Designing a minibinder against response regulator Rcp1

The target is the response regulator Rcp1 from Chloroflexota, or possibly one domain of it.

Target sequence: MVTGKWRILVVEDDSDGQEVMATLLGHLNIATDIASDASEAEQFLSQSGDAYSAAIIDLALPDKDGWQVLAGILANPQTASLPCIAVTAFHTSKLREDAILAGFKAYFPKPIDGTRFLRELESIL

The 64-residue starting binder: MAGLSPKERRRAKRVRQLRNVARMLARRSKNTGSLDRAKEFLDELEDPEDREVFLKYFKKFFNQ

Predicted starting complex, target first:
Amino acid sequence: MVTGKWRILVVEDDSDGQEVMATLLGHLNIATDIASDASEAEQFLSQSGDAYSAAIIDLALPDKDGWQVLAGILANPQTASLPCIAVTAFHTSKLREDAILAGFKAYFPKPIDGTRFLRELESIL
Amino acid sequence: MAGLSPKERRRAKRVRQLRNVARMLARRSKNTGSLDRAKEFLDELEDPEDREVFLKYFKKFFNQ
């Protein structure tokens, strides 16, 4: 069984959302670090940012928003090429357009369609 | 009984979600000079209590 090839940072404050992501990524044997807010995500990135294959970022976080997390990733040369995926419980078509224009590689409204999500994730990795 | 009922827990989670979105959209509205995203989101909220919660926090964060 292929293990440990990919490592993904998940930025999600809700415990149910964290569990959903851990379960989905577990189907592909992807190692996962979970950050419960933007500050914790920034700590993971500063310590191990070059080890991640992608970041999955909830746009609405309790301390900052996912746009600020993305901006920090893109501004740091050590993480600037890290593909970032947006997720949100509060989708609009204009918000999707904004996310893609800001530099997110993909955008998924919650509840996540697991089959579609994993397929698109594999195309990004 | 010290904890919240299942219904109360779902409501508290919903309120936290609305607060987080209000913070995000307030910041983006100030940065762009446009209320379009906040109006679009508000139009999608069907529950009057959700709309009240969102507007309360949006106004708070927008005025910070």
């Amino acid at each position: 069984m292929v293990t440990g090839k990919w490592r993904i940072l998940v930025v999600e404050d809700d415990s149910d959302g964290q569990e959903v992501m851990a379960t989905l990524l577990g189907h592909l044997n992807i190692a996962t670090d979970i950050a419960s807010d933007a500050s914790e995500a920034e700590q993971f990135l500063s310590q191990s940012g070059d080890a991640y294959s992608a970041a999955i970022i909830d746009l609405a976080l309790p301390d900052k928003d996912g746009w600020q997390v993305l901006a920090g990733i893109l501004a740091n040369p050590q993480t600037a090429s890290l593909p970032c995926i947006a997720v949100t419980a509060f989708h609009t078509s204009k918000l999707r357009e904004d996310a893609i224009l800001a530099g997110f590689k993909a955008y998924f409204p919650k509840p996540i369609d697991g089959t579609r999500f994993l397929r698109e994730l594999e195309s990004i990795l | 009984m010290a904890g919240l009922s299942p219904k109360e827990r779902r409501r508290a989670k919903r309120v936290r979600q609305l607060r987080n979105v209000a913070r995000m959209l307030a910041r983006r509205s100030k940065n762009t000079g446009s209320l379009d995203r906040a109006k679009e989101f508000l139009d999608e909220l069907e529950d009057p209590e959700d709309r009240e919660v969102f507007l309360k926090y949006f106004k708070k964060f927008f005025n910070q």

The site on the target combines acidic residues (D13, D14, D16, D65, D98), a loop running through A60, L61 and P62, and nonpolar side chains such as W67, F90 and L95. The binder meets it with two helices.

The structures and the effect of every edit are computed predictions, not measurements. Each design is made from and compared with the parent, the best design so far.

1. R27, on binder helix 1, forms a salt bridge with target D65 and rests against Q68. What does R27L do? Prediction: The modelled interaction gets much weaker, and the parent stays. Leucine hardly reaches either target residue, and losing the charge pair is the likely cost.

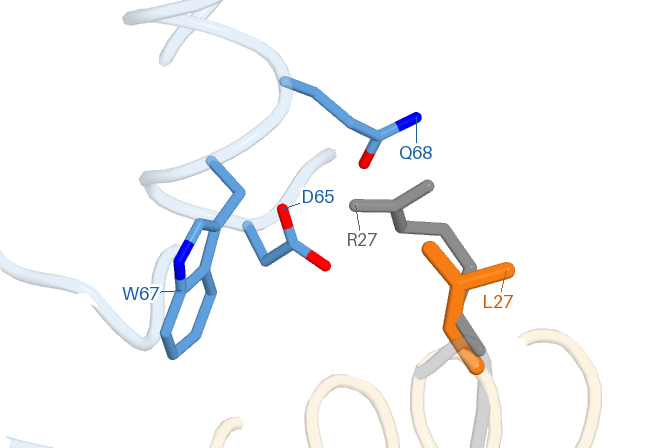
R27L beside target D65, W67 and Q68, with the old side chain gray, the new one orange and target residues blue. Only one of the repeated predictions is pictured each time, with dashes for its possible hydrogen bonds; a bond that most other predictions lack is treated as absent in the text.

2. R37, on binder helix 2, pairs with target D98 but lies against the like-charged K94. How does R37W fare? Prediction: Modelled binding is about the same, so the parent is kept. Tryptophan contacts target K94, L95 and D98, while binder E40 loses its hydrogen bond to target T92. Added packing and less repulsion may offset the lost polar contacts.

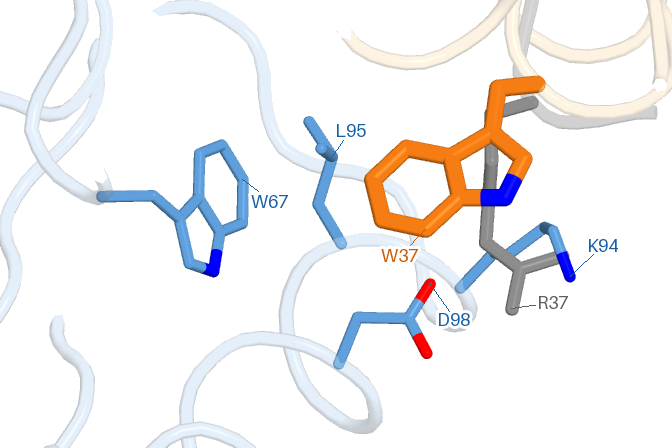
R37W with target W67, K94, L95 and D98.

3. What if the same arginine, beside target K94 and D98, takes the edit R37K? Prediction: This design is predicted to bind worse and is dropped. Lysine keeps the salt bridge to target D98. Binder E40 loses its hydrogen bond, but it does with tryptophan too, so the contacts leave the decline unexplained.

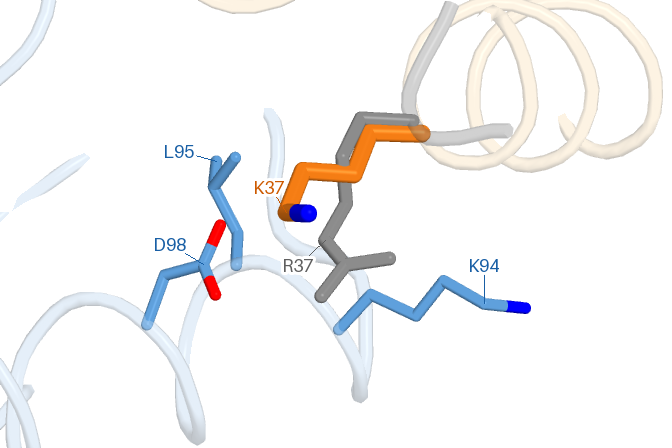
R37K with target K94, L95 and D98.

4. On binder helix 1, N20 hydrogen-bonds to target D13 and fits against A60, L61 and P62, while M24 touches target L59, D65, W67 and L95. What follows from N20H with M24F? Prediction: Expected binding is far worse, and neither edit is kept. The binder cannot be placed reliably. Either ring might crowd the interface, but their effects cannot be separated.

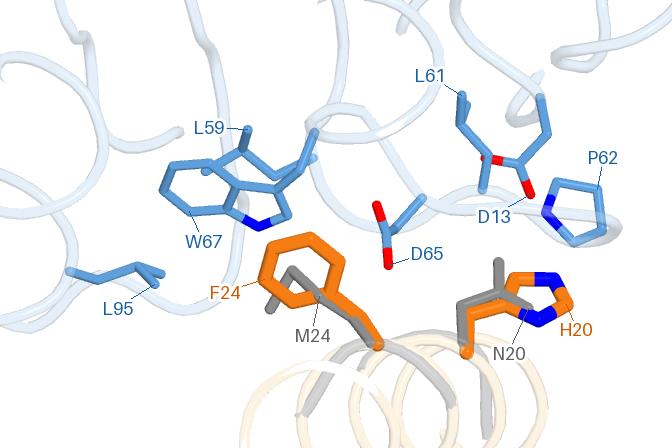
N20H and M24F overlaid on the parent's pose, with target D13, L59, L61, P62, D65, W67 and L95.

5. R14, on binder helix 1, lies against target F90. What is the effect of R14W? Prediction: The modelled interaction gets weaker, leaving the parent in place. Tryptophan also touches target F90, so the contacts offer no clear reason.

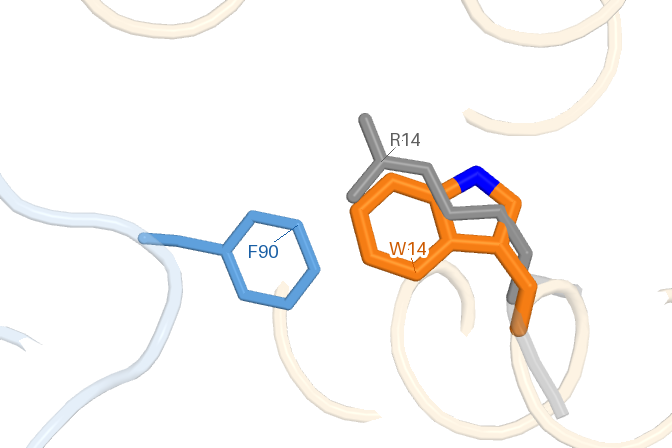
R14W with target F90.

6. V21, on binder helix 1, touches target F90, and binder R37 meets target K94 and D98. How do V21W and R37G fare together? Prediction: The design is predicted to bind better and becomes the parent. W21 settles against target A60 and A89, while G37 only grazes target F90. Binder R23 gains contact with target D63, and binder R14, Q17 and L18 lose theirs with target F90. New packing, less repulsion from target K94, or both could be responsible.

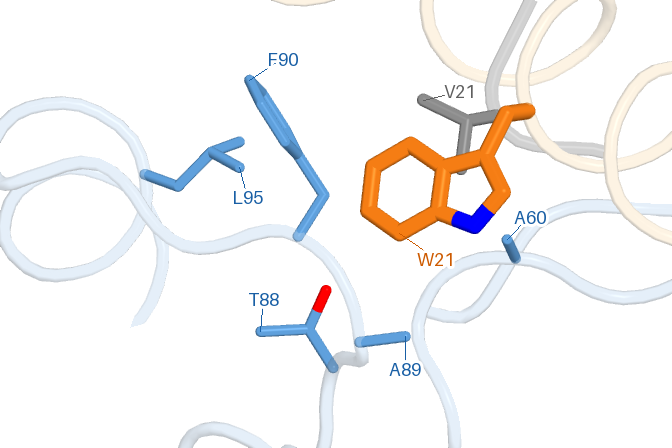
V21W with target A60, T88, A89, F90 and L95.

7. R23, on binder helix 1, hydrogen-bonds to the backbone of target P62 and touches D63 and K64. E40, on binder helix 2, now only brushes target F90 and T92. What do R23N and E40K do? Prediction: Modelled binding weakens sharply, and the pair is discarded. N23 scarcely reaches the target loop, while K40 contacts target T92. The lost backbone bond is a plausible cause, though the charge reversal may contribute.

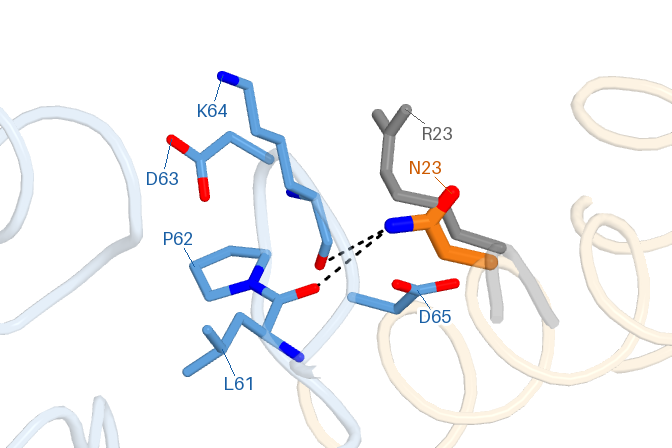
R23N with target L61, P62, D63, K64 and D65.

8. K13, on binder helix 1, forms salt bridges with target D14 and D16. What happens with K13H? Prediction: The parent stays, as this design is expected to bind far worse. Histidine touches and hydrogen-bonds to target D14 but forms neither salt bridge. A shorter, mostly neutral side chain probably suits this acidic patch less well.

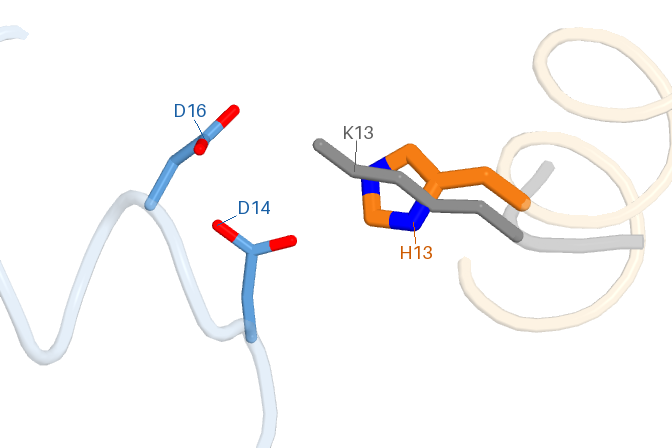
K13H with target D14 and D16.

9. Binder R27 pairs with target D65 and touches Q68, while binder E40 skims target F90 and T92. What comes of R27K with E40Q? Prediction: The modelled interaction gets much weaker, and both edits are dropped. No dependable binding arrangement emerges. Lysine keeps the charge but may lack arginine's reach and hydrogen-bonding geometry, although E40Q could also matter.

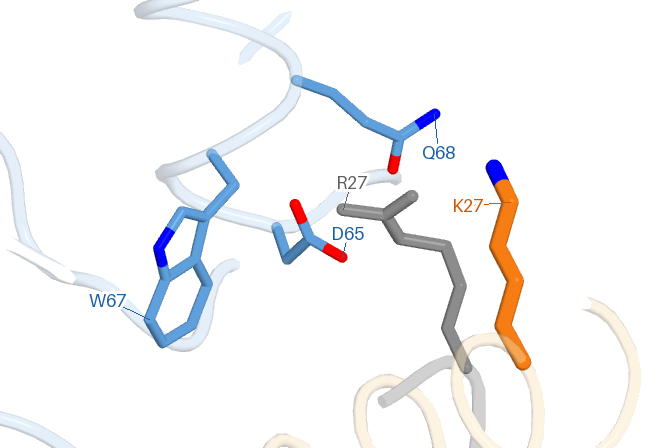
R27K with target D65, W67 and Q68.

10. Binder N20 bonds to target D13 and sits against A60, L61 and P62. How does N20Y fare? Prediction: Far worse binding is predicted, so the parent is retained. The binder's placement becomes uncertain. Tyrosine may be too bulky to fit beside the target loop.

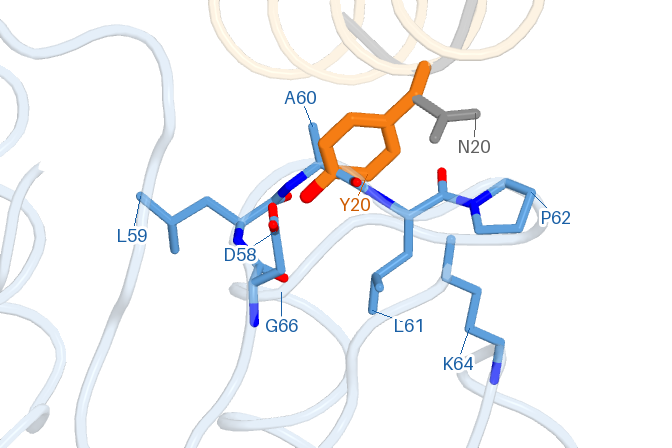
N20Y overlaid on the parent's pose, with target residues including L59, A60, L61 and P62.

11. Binder R23 bonds to the backbone of target P62, and binder R27 pairs with target D65. What do R23E and R27H do together? Prediction: Computed binding is much weaker, and neither edit survives. There is no reliable pose to inspect, but replacing two positive charges with an acid and a mostly neutral ring probably sits badly with target D63 and D65.

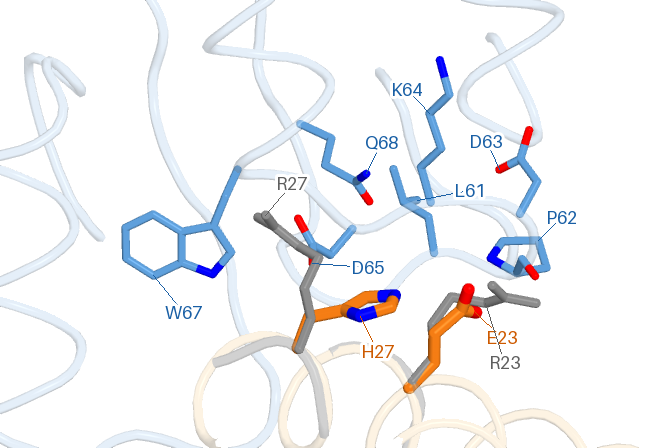
R23E and R27H overlaid on the parent's pose, with target residues including P62, D63, D65 and Q68.

12. Q17, on binder helix 1, grazes target D14, and binder W21 rests on target A60 and A89. What results from Q17D with W21I? Prediction: The design is predicted to bind far worse and is set aside. Both new residues touch target F90, and I21 keeps contact with target A60, but binder R23 loses its packing against target D63 and K64. An added acid near an acidic patch or the smaller side chain at 21 could be the cause.

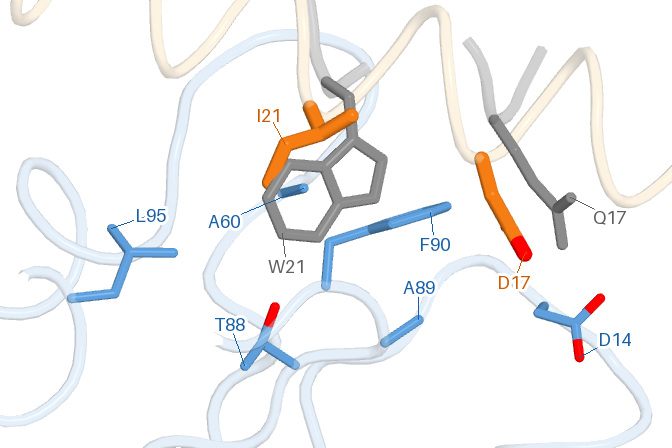
W21I and Q17D with target D14, A60, T88, A89, F90 and L95.

13. With binder R27 still against target D65 and Q68, what does R27H do alone? Prediction: The modelled interaction gets much weaker, and the parent stands. Histidine touches target Q68 and hydrogen-bonds to D65, which appears to be a poor substitute for the salt bridge.

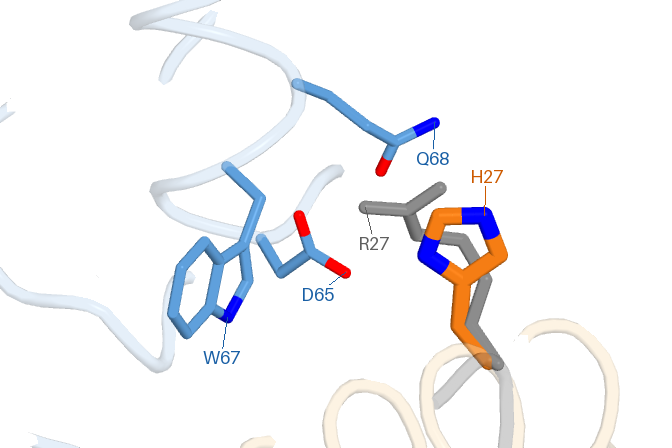
R27H with target D65, W67 and Q68.

14. What about R27Q, at the same partner of target D65? Prediction: Expected binding is far worse, so the edit is dropped. The binder has no well-defined placement. Glutamine can hydrogen-bond, but its lack of charge probably counts against it.

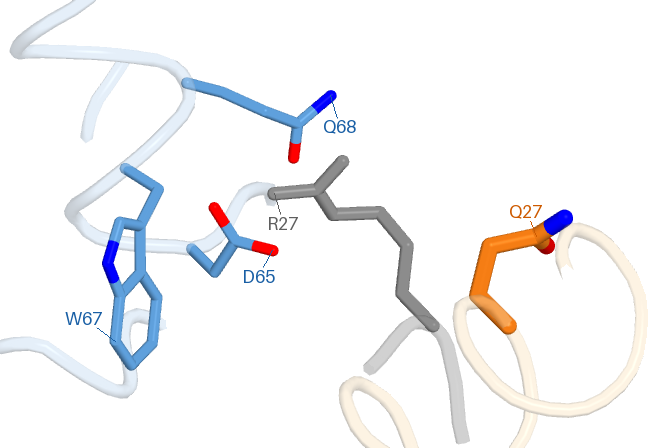
R27Q with target D65, W67 and Q68.

15. Binder W21 contacts target A60 and A89, while T32, also on binder helix 1, has no lasting target contact. How do W21H and T32S fare? Prediction: The modelled interaction gets stronger, making this the parent. H21 lies against target F90, and S32 makes no consistent contact. Binder R14 regains target F90, binder R16 pairs with target D14, and binder Q17 meets target A89. Its location makes H21 the likelier contributor, but neither edit is tested alone.

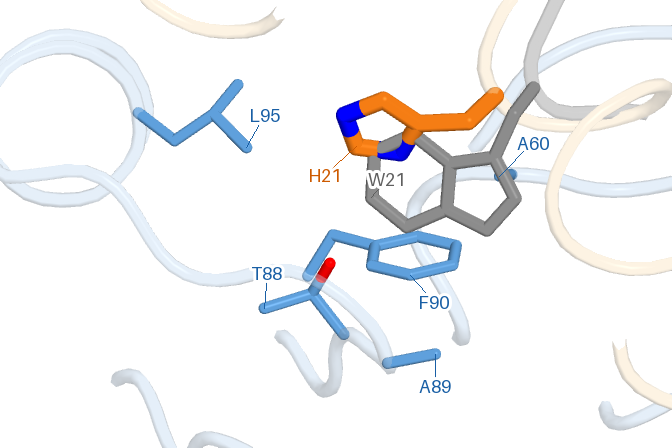
W21H with target A60, T88, A89, F90 and L95.

16. In this parent, binder R27 also pairs with target D65 and touches Q68. What does R27Q do here? Prediction: The design is predicted to bind much worse and is not kept. The binder shifts, Q27 holds no stable contact, and binder E40 leaves target T92. The salt bridge may help fix the helix in position.

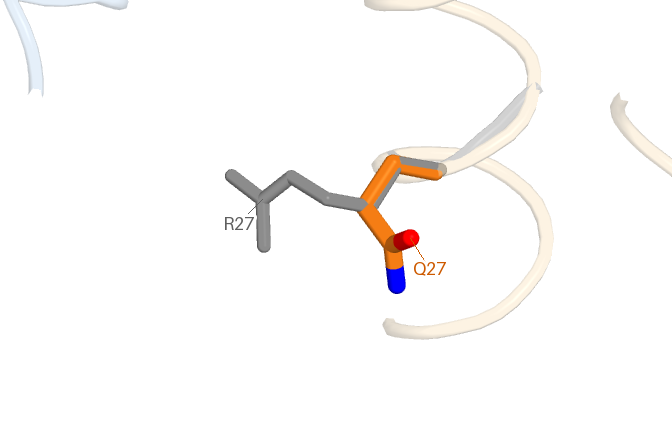
R27Q with the parent overlaid on the new pose and no target residue near enough to draw.

17. Binder N20 bonds to target D13, while E44, on binder helix 2, lightly touches target H91 and T92. What follows from N20I with E44Y? Prediction: Modelled binding falls steeply, and the parent remains. I20 keeps the packing against target A60, L61 and P62 without the hydrogen bond, and Y44 finds no steady partner. Losing a polar group at 20 may matter, but either edit could be responsible.

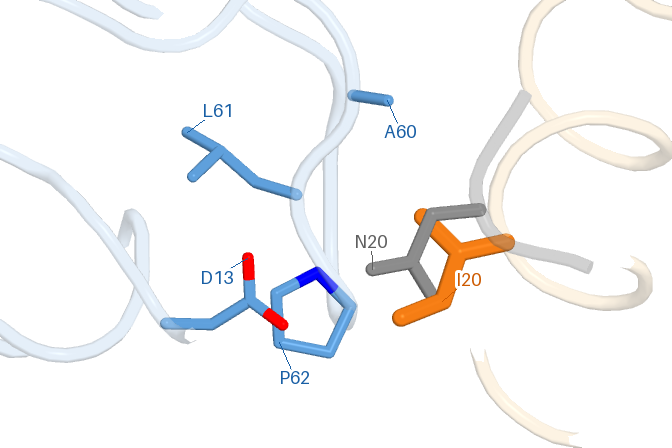
N20I with target D13, A60, L61 and P62.

18. F41, on binder helix 2, rests against target F90. What is the effect of F41Q? Prediction: This design is predicted to bind better and replaces the parent. Glutamine touches both target F90 and T92. Binder R23 and E40 gain hydrogen bonds to the target backbone at L61 and S93 respectively, and binder D36 meets target K94, though binder N20 loses its bond to target D13. A flexible polar side chain may let helix 2 settle more favorably.

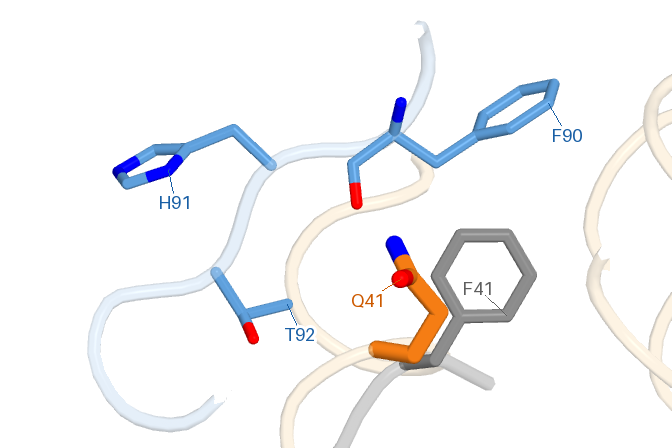
F41Q with target F90, H91 and T92.

Design 18 is the best overall. It differs from the start by V21H, T32S, R37G and F41Q, and is predicted to bind far better, with a confidently modelled interface.

Final sequence: MAGLSPKERRRAKRVRQLRNHARMLARRSKNSGSLDGAKEQLDELEDPEDREVFLKYFKKFFNQ

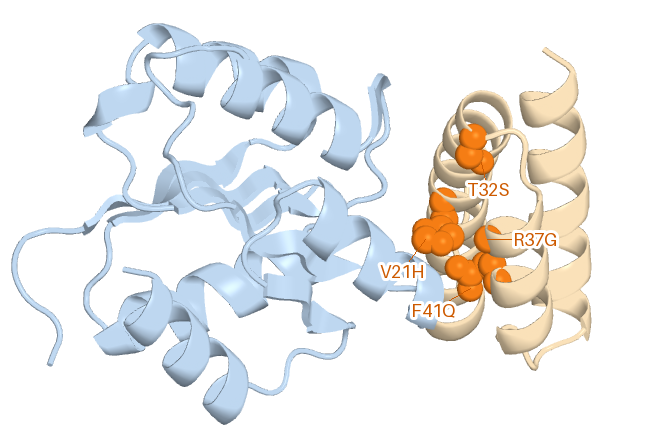
The final complex, with the target pale blue, the binder pale orange and side chains that differ from the start as orange spheres.

The predictions favor a binder whose first helix presents long, positive side chains: K13 for target D14 and D16, R27 for target D65, and probably R23 for the backbone around target P62. Binder M24 and R28 lie against target W67, though neither is tested alone. Around target F90, the favored design has histidine at binder position 21 and glutamine at 41, alongside R14, Q17 and L18. Binder position 20 seems to prefer a small polar residue, even without a bond to target D13, and position 37 needs no salt bridge.

The predictions argue against replacing binder K13 or R27, placing rings at 20, or using tryptophan at 14 or lysine at 37. Acids at binder positions 17 and 23 also look unfavorable, though that evidence comes only from paired edits.